Mutations in a nanobody against a thioredoxin-like protein

The starting design was a nanobody (VHH) modelled against a thioredoxin-like fold domain-containing protein from Bacillota, which it met with all three CDRs and part of its framework.

Target sequence: MKNIKVIYLESETCGVCHALQPRVEEVTEQEGIALEVINVTQHPEVASQYQVLTVPVAIVFVGEREFARQGRFIDMELFEKQLQQAKEFVQMEDYPS

Starting nanobody: EVQLVESGGRLVRTGGSLRLSCAASGRTSGIIDMGWFRQAPGKEREVVAAIVLSEGETWHADFVKGRFTISRDNAKNTVYLQMNSLKPEDTAVYYCAASEQDRETGLTTSYWGQGTQVTVSS

Structure prediction before any mutation:
Amino acid sequence: MKNIKVIYLESETCGVCHALQPRVEEVTEQEGIALEVINVTQHPEVASQYQVLTVPVAIVFVGEREFARQGRFIDMELFEKQLQQAKEFVQMEDYPS
Amino acid sequence: EVQLVESGGRLVRTGGSLRLSCAASGRTSGIIDMGWFRQAPGKEREVVAAIVLSEGETWHADFVKGRFTISRDNAKNTVYLQMNSLKPEDTAVYYCAASEQDRETGLTTSYWGQGTQVTVSS
Repeated sequence: MKNIKVIYLESETCGVCHALQPRVEEVTEQEGIALEVINVTQHPEVASQYQVLTVPVAIVFVGEREFARQGRFIDMELFEKQLQQAKEFVQMEDYPS
Repeated sequence: EVQLVESGGRLVRTGGSLRLSCAASGRTSGIIDMGWFRQAPGKEREVVAAIVLSEGETWHADFVKGRFTISRDNAKNTVYLQMNSLKPEDTAVYYCAASEQDRETGLTTSYWGQGTQVTVSS
């Protein structure tokens, strides 16, 4: 899905992040959406750029714009719905009128 | 409708200490974390430290590790940044920030304070 991307922010010491990451990878793969996993300990500038205080955070982008995000307590059913909503949004832009 | 008010910024000497406070008010029940960003002149804003309010788990950026400590009061509506061994490069405006997560939608919203100036002289 060219215009949709997920950024998943995690850290080396975040157990919740590591426990959840396989589910995030599975859901994004199932939806055909690119996933970038970023370690904020190694890349603190990314946490600053997206104004992220604590991890995990999953941010859904459409193009360069943030479409939705969930922090710390990520609901995986909602995450899947957010990806589906992003796809529907892109389809509506492809068929204007 | 969350308001964040910082206080405590002032001029201190190199090697000195300072404690910043941030009080959250308004509809605070949905706040999941609070923390501090800073912005020095000519630089981009950077995350300093954060705390997860429900669990008390803390995080500190590497450039302040061992010198700054984030903590909270028992009511969970005020966070503190204890700043020790201050250096001139710590001079910046320090911003309190909070994230609110809607329990029904899962969407998060960020709130910011007005900032408090910290100046560290040599």

Residues are numbered sequentially along each chain, without an antibody numbering scheme. The binder's D33, F37, A50 and A97 gathered around target L53, and D33 also hydrogen-bonded to target T54. On another target loop, R72 formed salt bridges with binder E55 and E57, while F73 lay against binder I32. CDR3 reached the target strand carrying R69 and G71. All structures and outcomes here were computed, and none has been tested experimentally.

1. The first candidate carried G35N, at a CDR1 glycine that only grazed target L53. The mutation was predicted to be damaging. The binder could no longer be placed reliably, possibly because there was little room for a side chain beside that leucine.

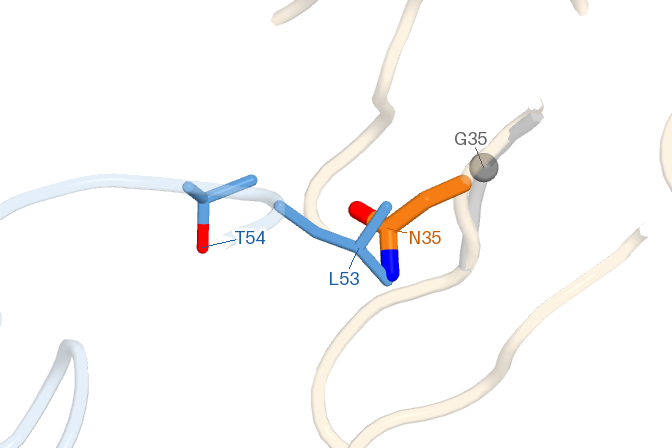
G35N laid onto the earlier pose, with the old residue in gray, the new one in orange, and target L53 and T54 in blue. In every panel, a dashed line is a polar contact in that particular model; the discussion ignores those that don't recur across predictions.

2. T108D replaced a CDR3 threonine that rested against target R69. This was expected to hurt, and no dependable pose emerged. An aspartate near an arginine looks attractive, but the threonine's shape and neutrality may have mattered more than a possible salt bridge.

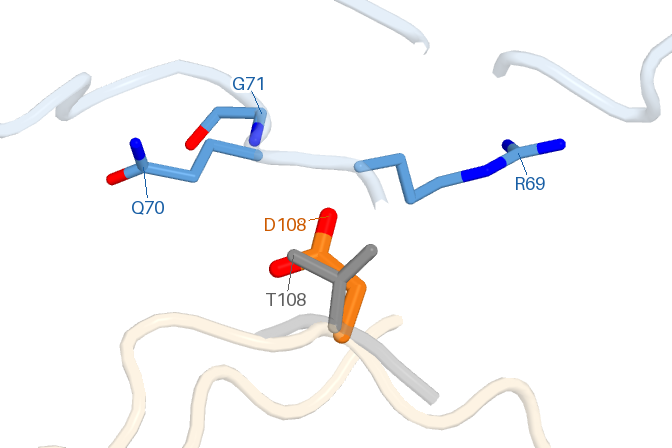
T108D beside target R69, Q70 and G71.

3. In CDR1, M34F changed a methionine that had only marginal contact with target L53. It was predicted to be severely damaging, and the binding mode became uncertain. This position usually points into a nanobody's core, so a rigid ring may have disturbed the support for neighbouring binder D33.

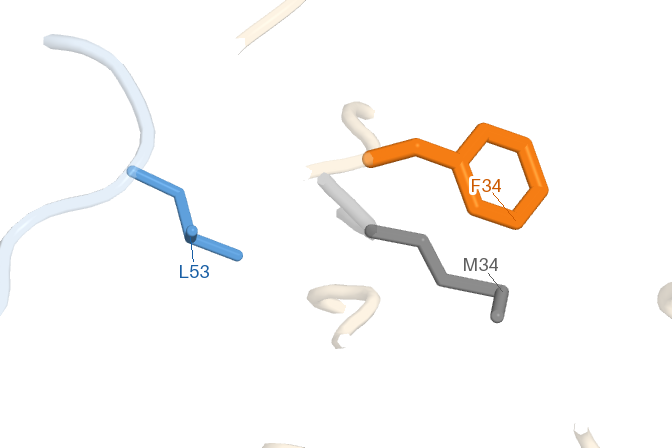
M34F with target L53.

4. I51N put a polar amide in place of a CDR2 isoleucine that just brushed target T54. The change was expected to hurt, so the start remained the running best. The complex was poorly defined, perhaps because a normally buried hydrophobic anchor for CDR2 had gone.

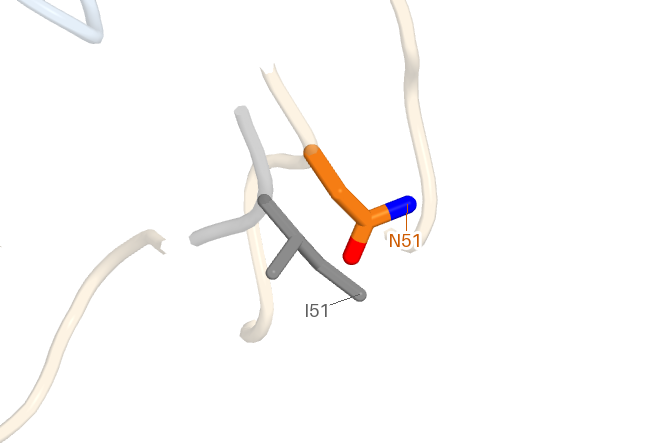
I51N, with no target residue near enough to be drawn.

5. G106A added a methyl group in CDR3, where the glycine had skimmed target R69, Q70 and L78. It was predicted to be highly advantageous and became the running best. The alanine settled against target Q70 and L78. Elsewhere, binder T108 gained a backbone-to-backbone hydrogen bond with target R69, and binder I32 and Q101 gained packing against target G71 and F73, respectively. The methyl probably filled a small gap and steadied the loop along the target strand.

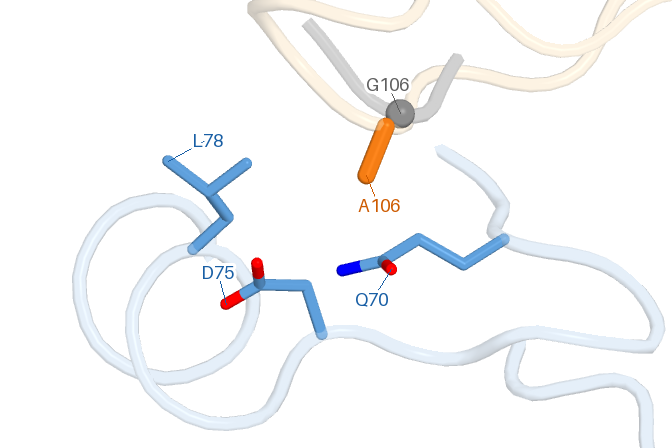
G106A with target Q70, D75 and L78.

6. Q101S shortened a CDR3 glutamine that hydrogen-bonded to the backbone of target G71 and F73 and also leaned on F73. This candidate was expected to hurt binding. The serine kept no stable contact, and the pose shifted, parting binder I32 from target G71 and F73 and bringing binder E46 near the like-charged target E45. Serine was probably too short to reach the backbone groups that glutamine had held.

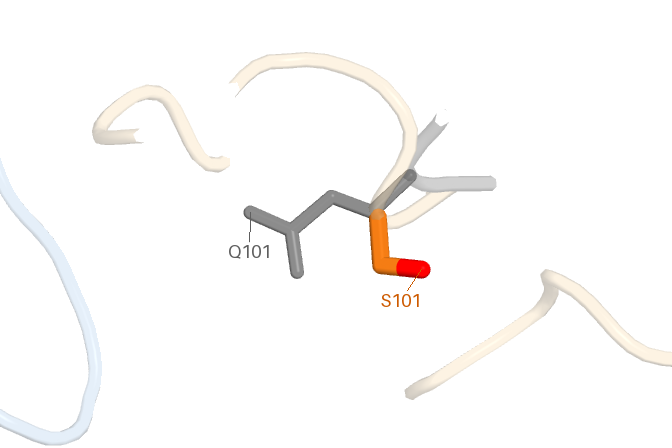
Q101S with the old binder laid onto the new pose and no target residue close enough to show.

7. G35M placed a long hydrophobic side chain on the CDR1 glycine at the edge of target L53. The predicted effect was very damaging. The nanobody adopted a different pose, in which the methionine met target V16 and F73. With both a polar and a nonpolar replacement faring badly, lack of space in the original pose seemed the likeliest explanation.

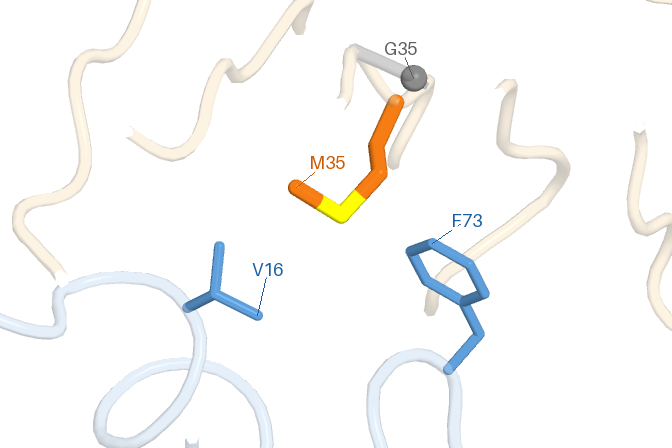
G35M near target V16 and F73, with the old binder laid onto the new pose.

8. L107Q exchanged a CDR3 leucine lying against target A68 and Q82 for a polar residue of similar size. It was expected to help and joined G106A in the running best. The glutamine kept the contact with target A68 and added hydrogen bonds to target Q82 and the R69 backbone, which plausibly explained the gain. Packing against target F73 also changed, with binder E55 gaining it and Q101 losing it.

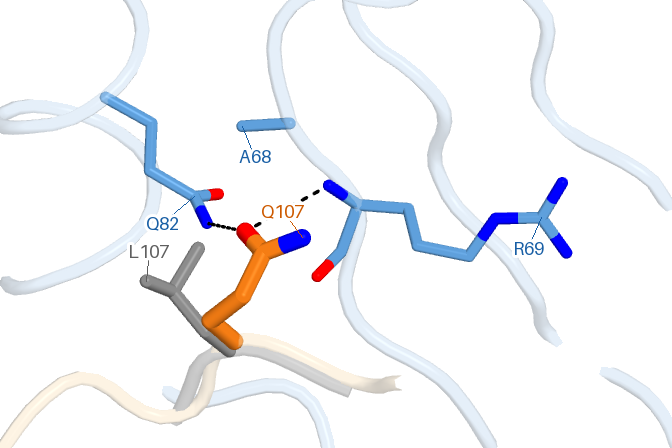
L107Q among target A68, R69 and Q82.

9. D33T altered the CDR1 aspartate that touched target L53 and T54 and hydrogen-bonded to the latter. It was predicted to be strongly damaging. Threonine made the same kinds of contact, so the local picture did not explain the result. Farther away, binder F37 lost target Q51, and binder V47 traded its hydrogen bond with target S48 for one with P44, suggesting that the framework sat differently.

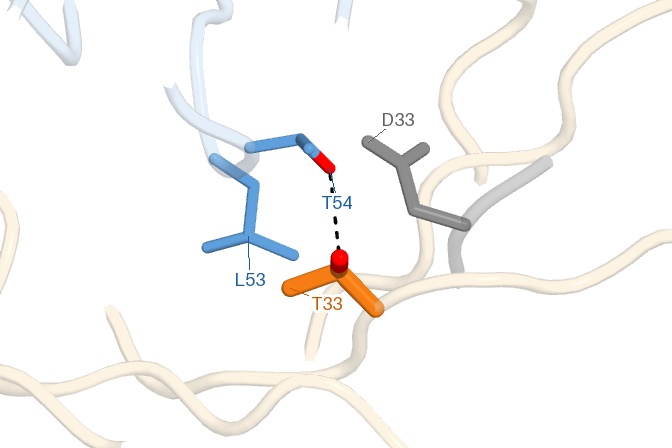
D33T against target L53 and T54.

10. T108D was tried again, now in the background of G106A and L107Q. Here the threonine paired its backbone with target R69, lay against R69 and Q70, and hydrogen-bonded to the G71 backbone. The mutation was expected to hurt badly and left no trustworthy pose. A charged group was probably hard to accommodate so close to the target's backbone carbonyls, to which aspartate's side chain cannot donate a hydrogen bond.

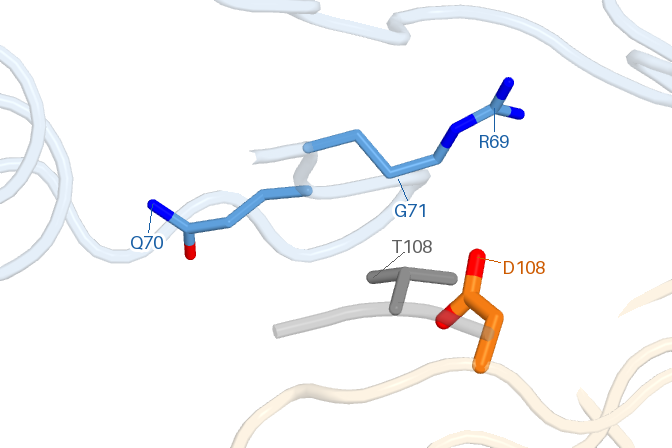
T108D alongside target R69, Q70 and G71.

11. M34Y introduced a tyrosine at the CDR1 methionine that scarcely reached target L53. The change was predicted to be very damaging, with no reliable placement of the binder. Its resemblance to the phenylalanine result supported the idea that an aromatic ring did not fit beneath this loop.

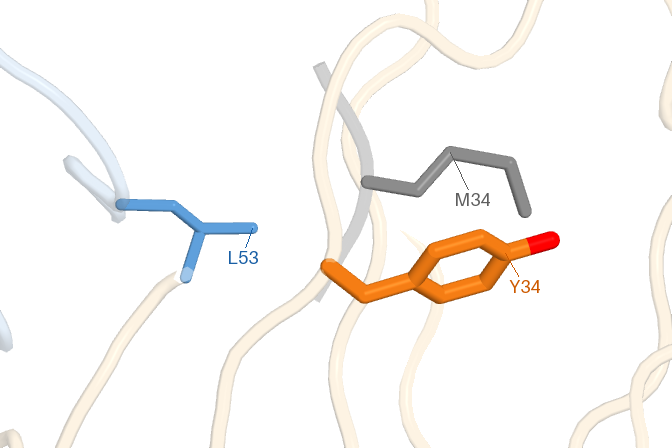
M34Y near target L53.

12. A98Y greatly enlarged a CDR3 alanine in glancing contact with target L53. It was predicted to be tolerated, with no clear gain, and was not carried forward. The tyrosine engaged that leucine no more than alanine had, and binder I32 lost its contact with target G71. The ring presumably found room away from the interface.

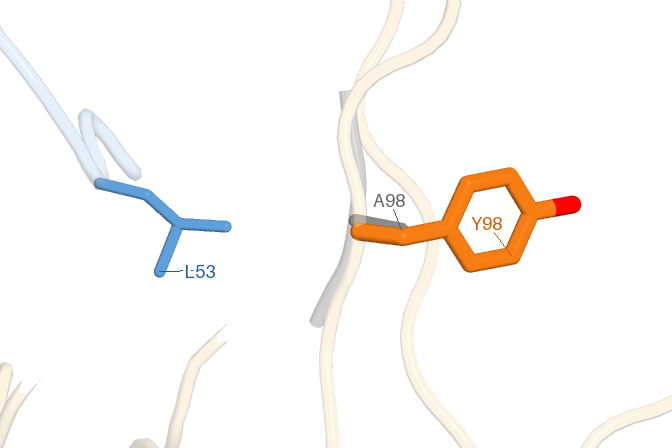
A98Y with target L53.

13. W59L replaced a CDR2 tryptophan that had no consistent contact with the target. This was expected to hurt. Although the leucine reached target T41 and V55, the framework contacts rearranged as they had with D33T, and binder I32 lost target G71. The tryptophan may have helped to shape the binding face indirectly.

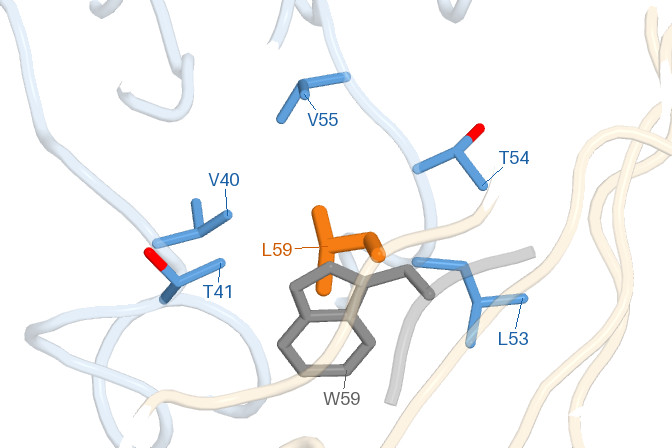
W59L with target V40, T41, L53, T54 and V55.

14. Q101M removed the CDR3 amide at the position that hydrogen-bonded to the backbone of target G71 and F73. The prediction was that it would be severely damaging, and the pose became uncertain. Methionine has roughly glutamine's reach without its hydrogen-bonding ability. Taken with the serine result, this suggested that the position needed both length and polarity.

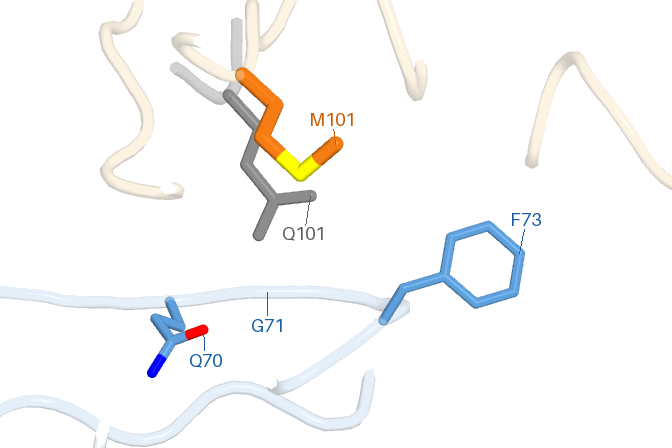
Q101M beside target Q70, G71 and F73.

15. I32W enlarged the CDR1 isoleucine nestled against target G71 and F73. It was expected to hurt considerably. The tryptophan touched target T54, G71 and R72 but no longer F73. Binder E55 also lost target F73, binder A97 lost target L53, and binder Q101 lost its hydrogen bond to target G71, as though the indole had wedged the surfaces apart.

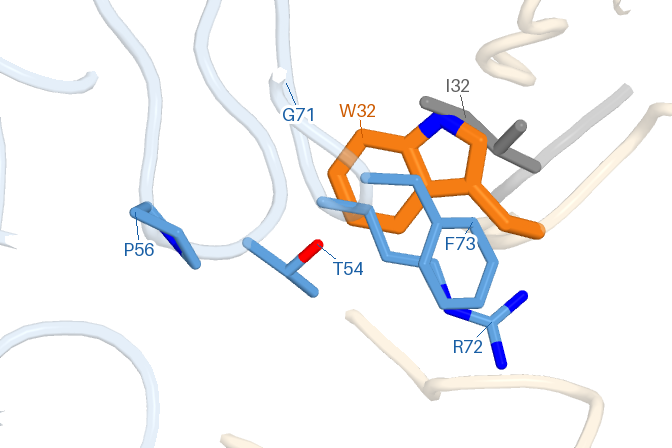
I32W among target T54, P56, G71, R72 and F73.

16. S110T added a methyl group to a CDR3 serine on the fringe of target Q51 and R69. Predicted to be advantageous, it was taken into the running best. The threonine only brushed target Q51, so the contacts offered no explanation. Its branched side chain may have favored an extended backbone in this part of CDR3.

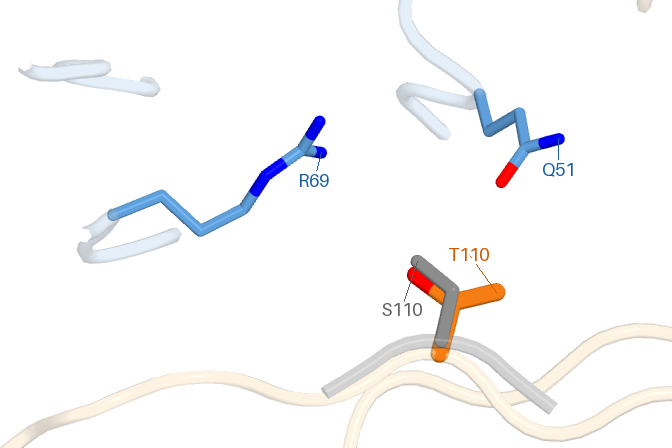
S110T near target Q51 and R69.

17. Q107F replaced the CDR3 glutamine that touched target A68 and hydrogen-bonded to target Q82 and the R69 backbone. It was predicted to be highly damaging. The ring still met target A68 and Q82, but both hydrogen bonds disappeared, as did a contact between binder V52 and target F73. As with the original leucine, hydrophobic contact alone seemed a poor substitute for those bonds.

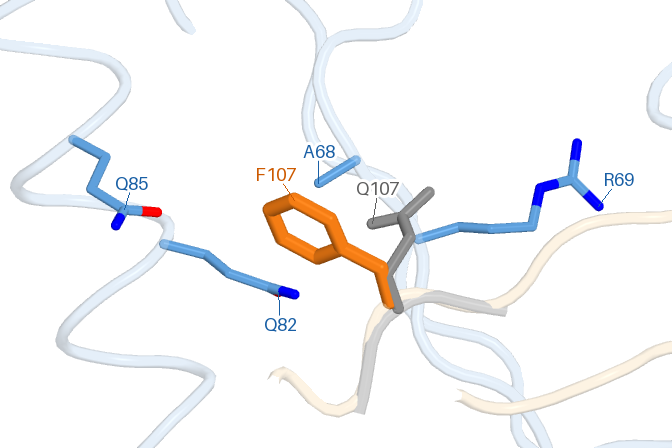
Q107F with target A68, R69, Q82 and Q85.

The best design overall combined G106A, L107Q and S110T, all in CDR3. It was predicted to be far better than the start, and its interface was modelled with confidence.

Final nanobody: EVQLVESGGRLVRTGGSLRLSCAASGRTSGIIDMGWFRQAPGKEREVVAAIVLSEGETWHADFVKGRFTISRDNAKNTVYLQMNSLKPEDTAVYYCAASEQDRETAQTTTYWGQGTQVTVSS

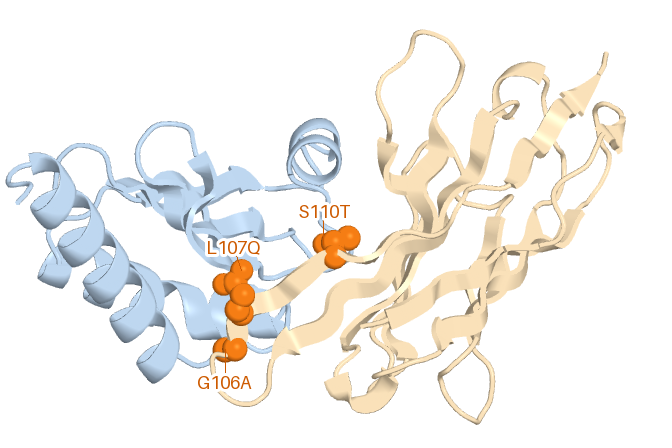
The final complex, with the target in pale blue, the binder in pale orange, and the side chains from G106A, L107Q and S110T as orange spheres.

Against this target, the predictions favored a CDR3 fitted closely to the target's A68 to G71 strand and hydrogen-bonded to its backbone. On the binder, that meant a small alanine at 106 against target Q70 and L78, glutamines at 101 and 107 to reach backbone groups, and a neutral threonine at 108. Threonine was also preferred to serine at 110, for less evident reasons. Around target L53 and T54, the favored arrangement kept binder D33, with glycine at 35, while a medium-sized hydrophobic residue at binder 32 suited target G71 and F73. Binder F37, A50 and A97 surrounded target L53, and binder E55 and E57 paired with target R72, although none of these was varied.

The predictions argued against aspartate at binder 108, loss of the amide at 101 or 107, threonine at 33, and extra bulk at 32, 34 or 35. They also favored keeping binder M34, I51 and W59, which hardly met the target but probably supported the residues that did.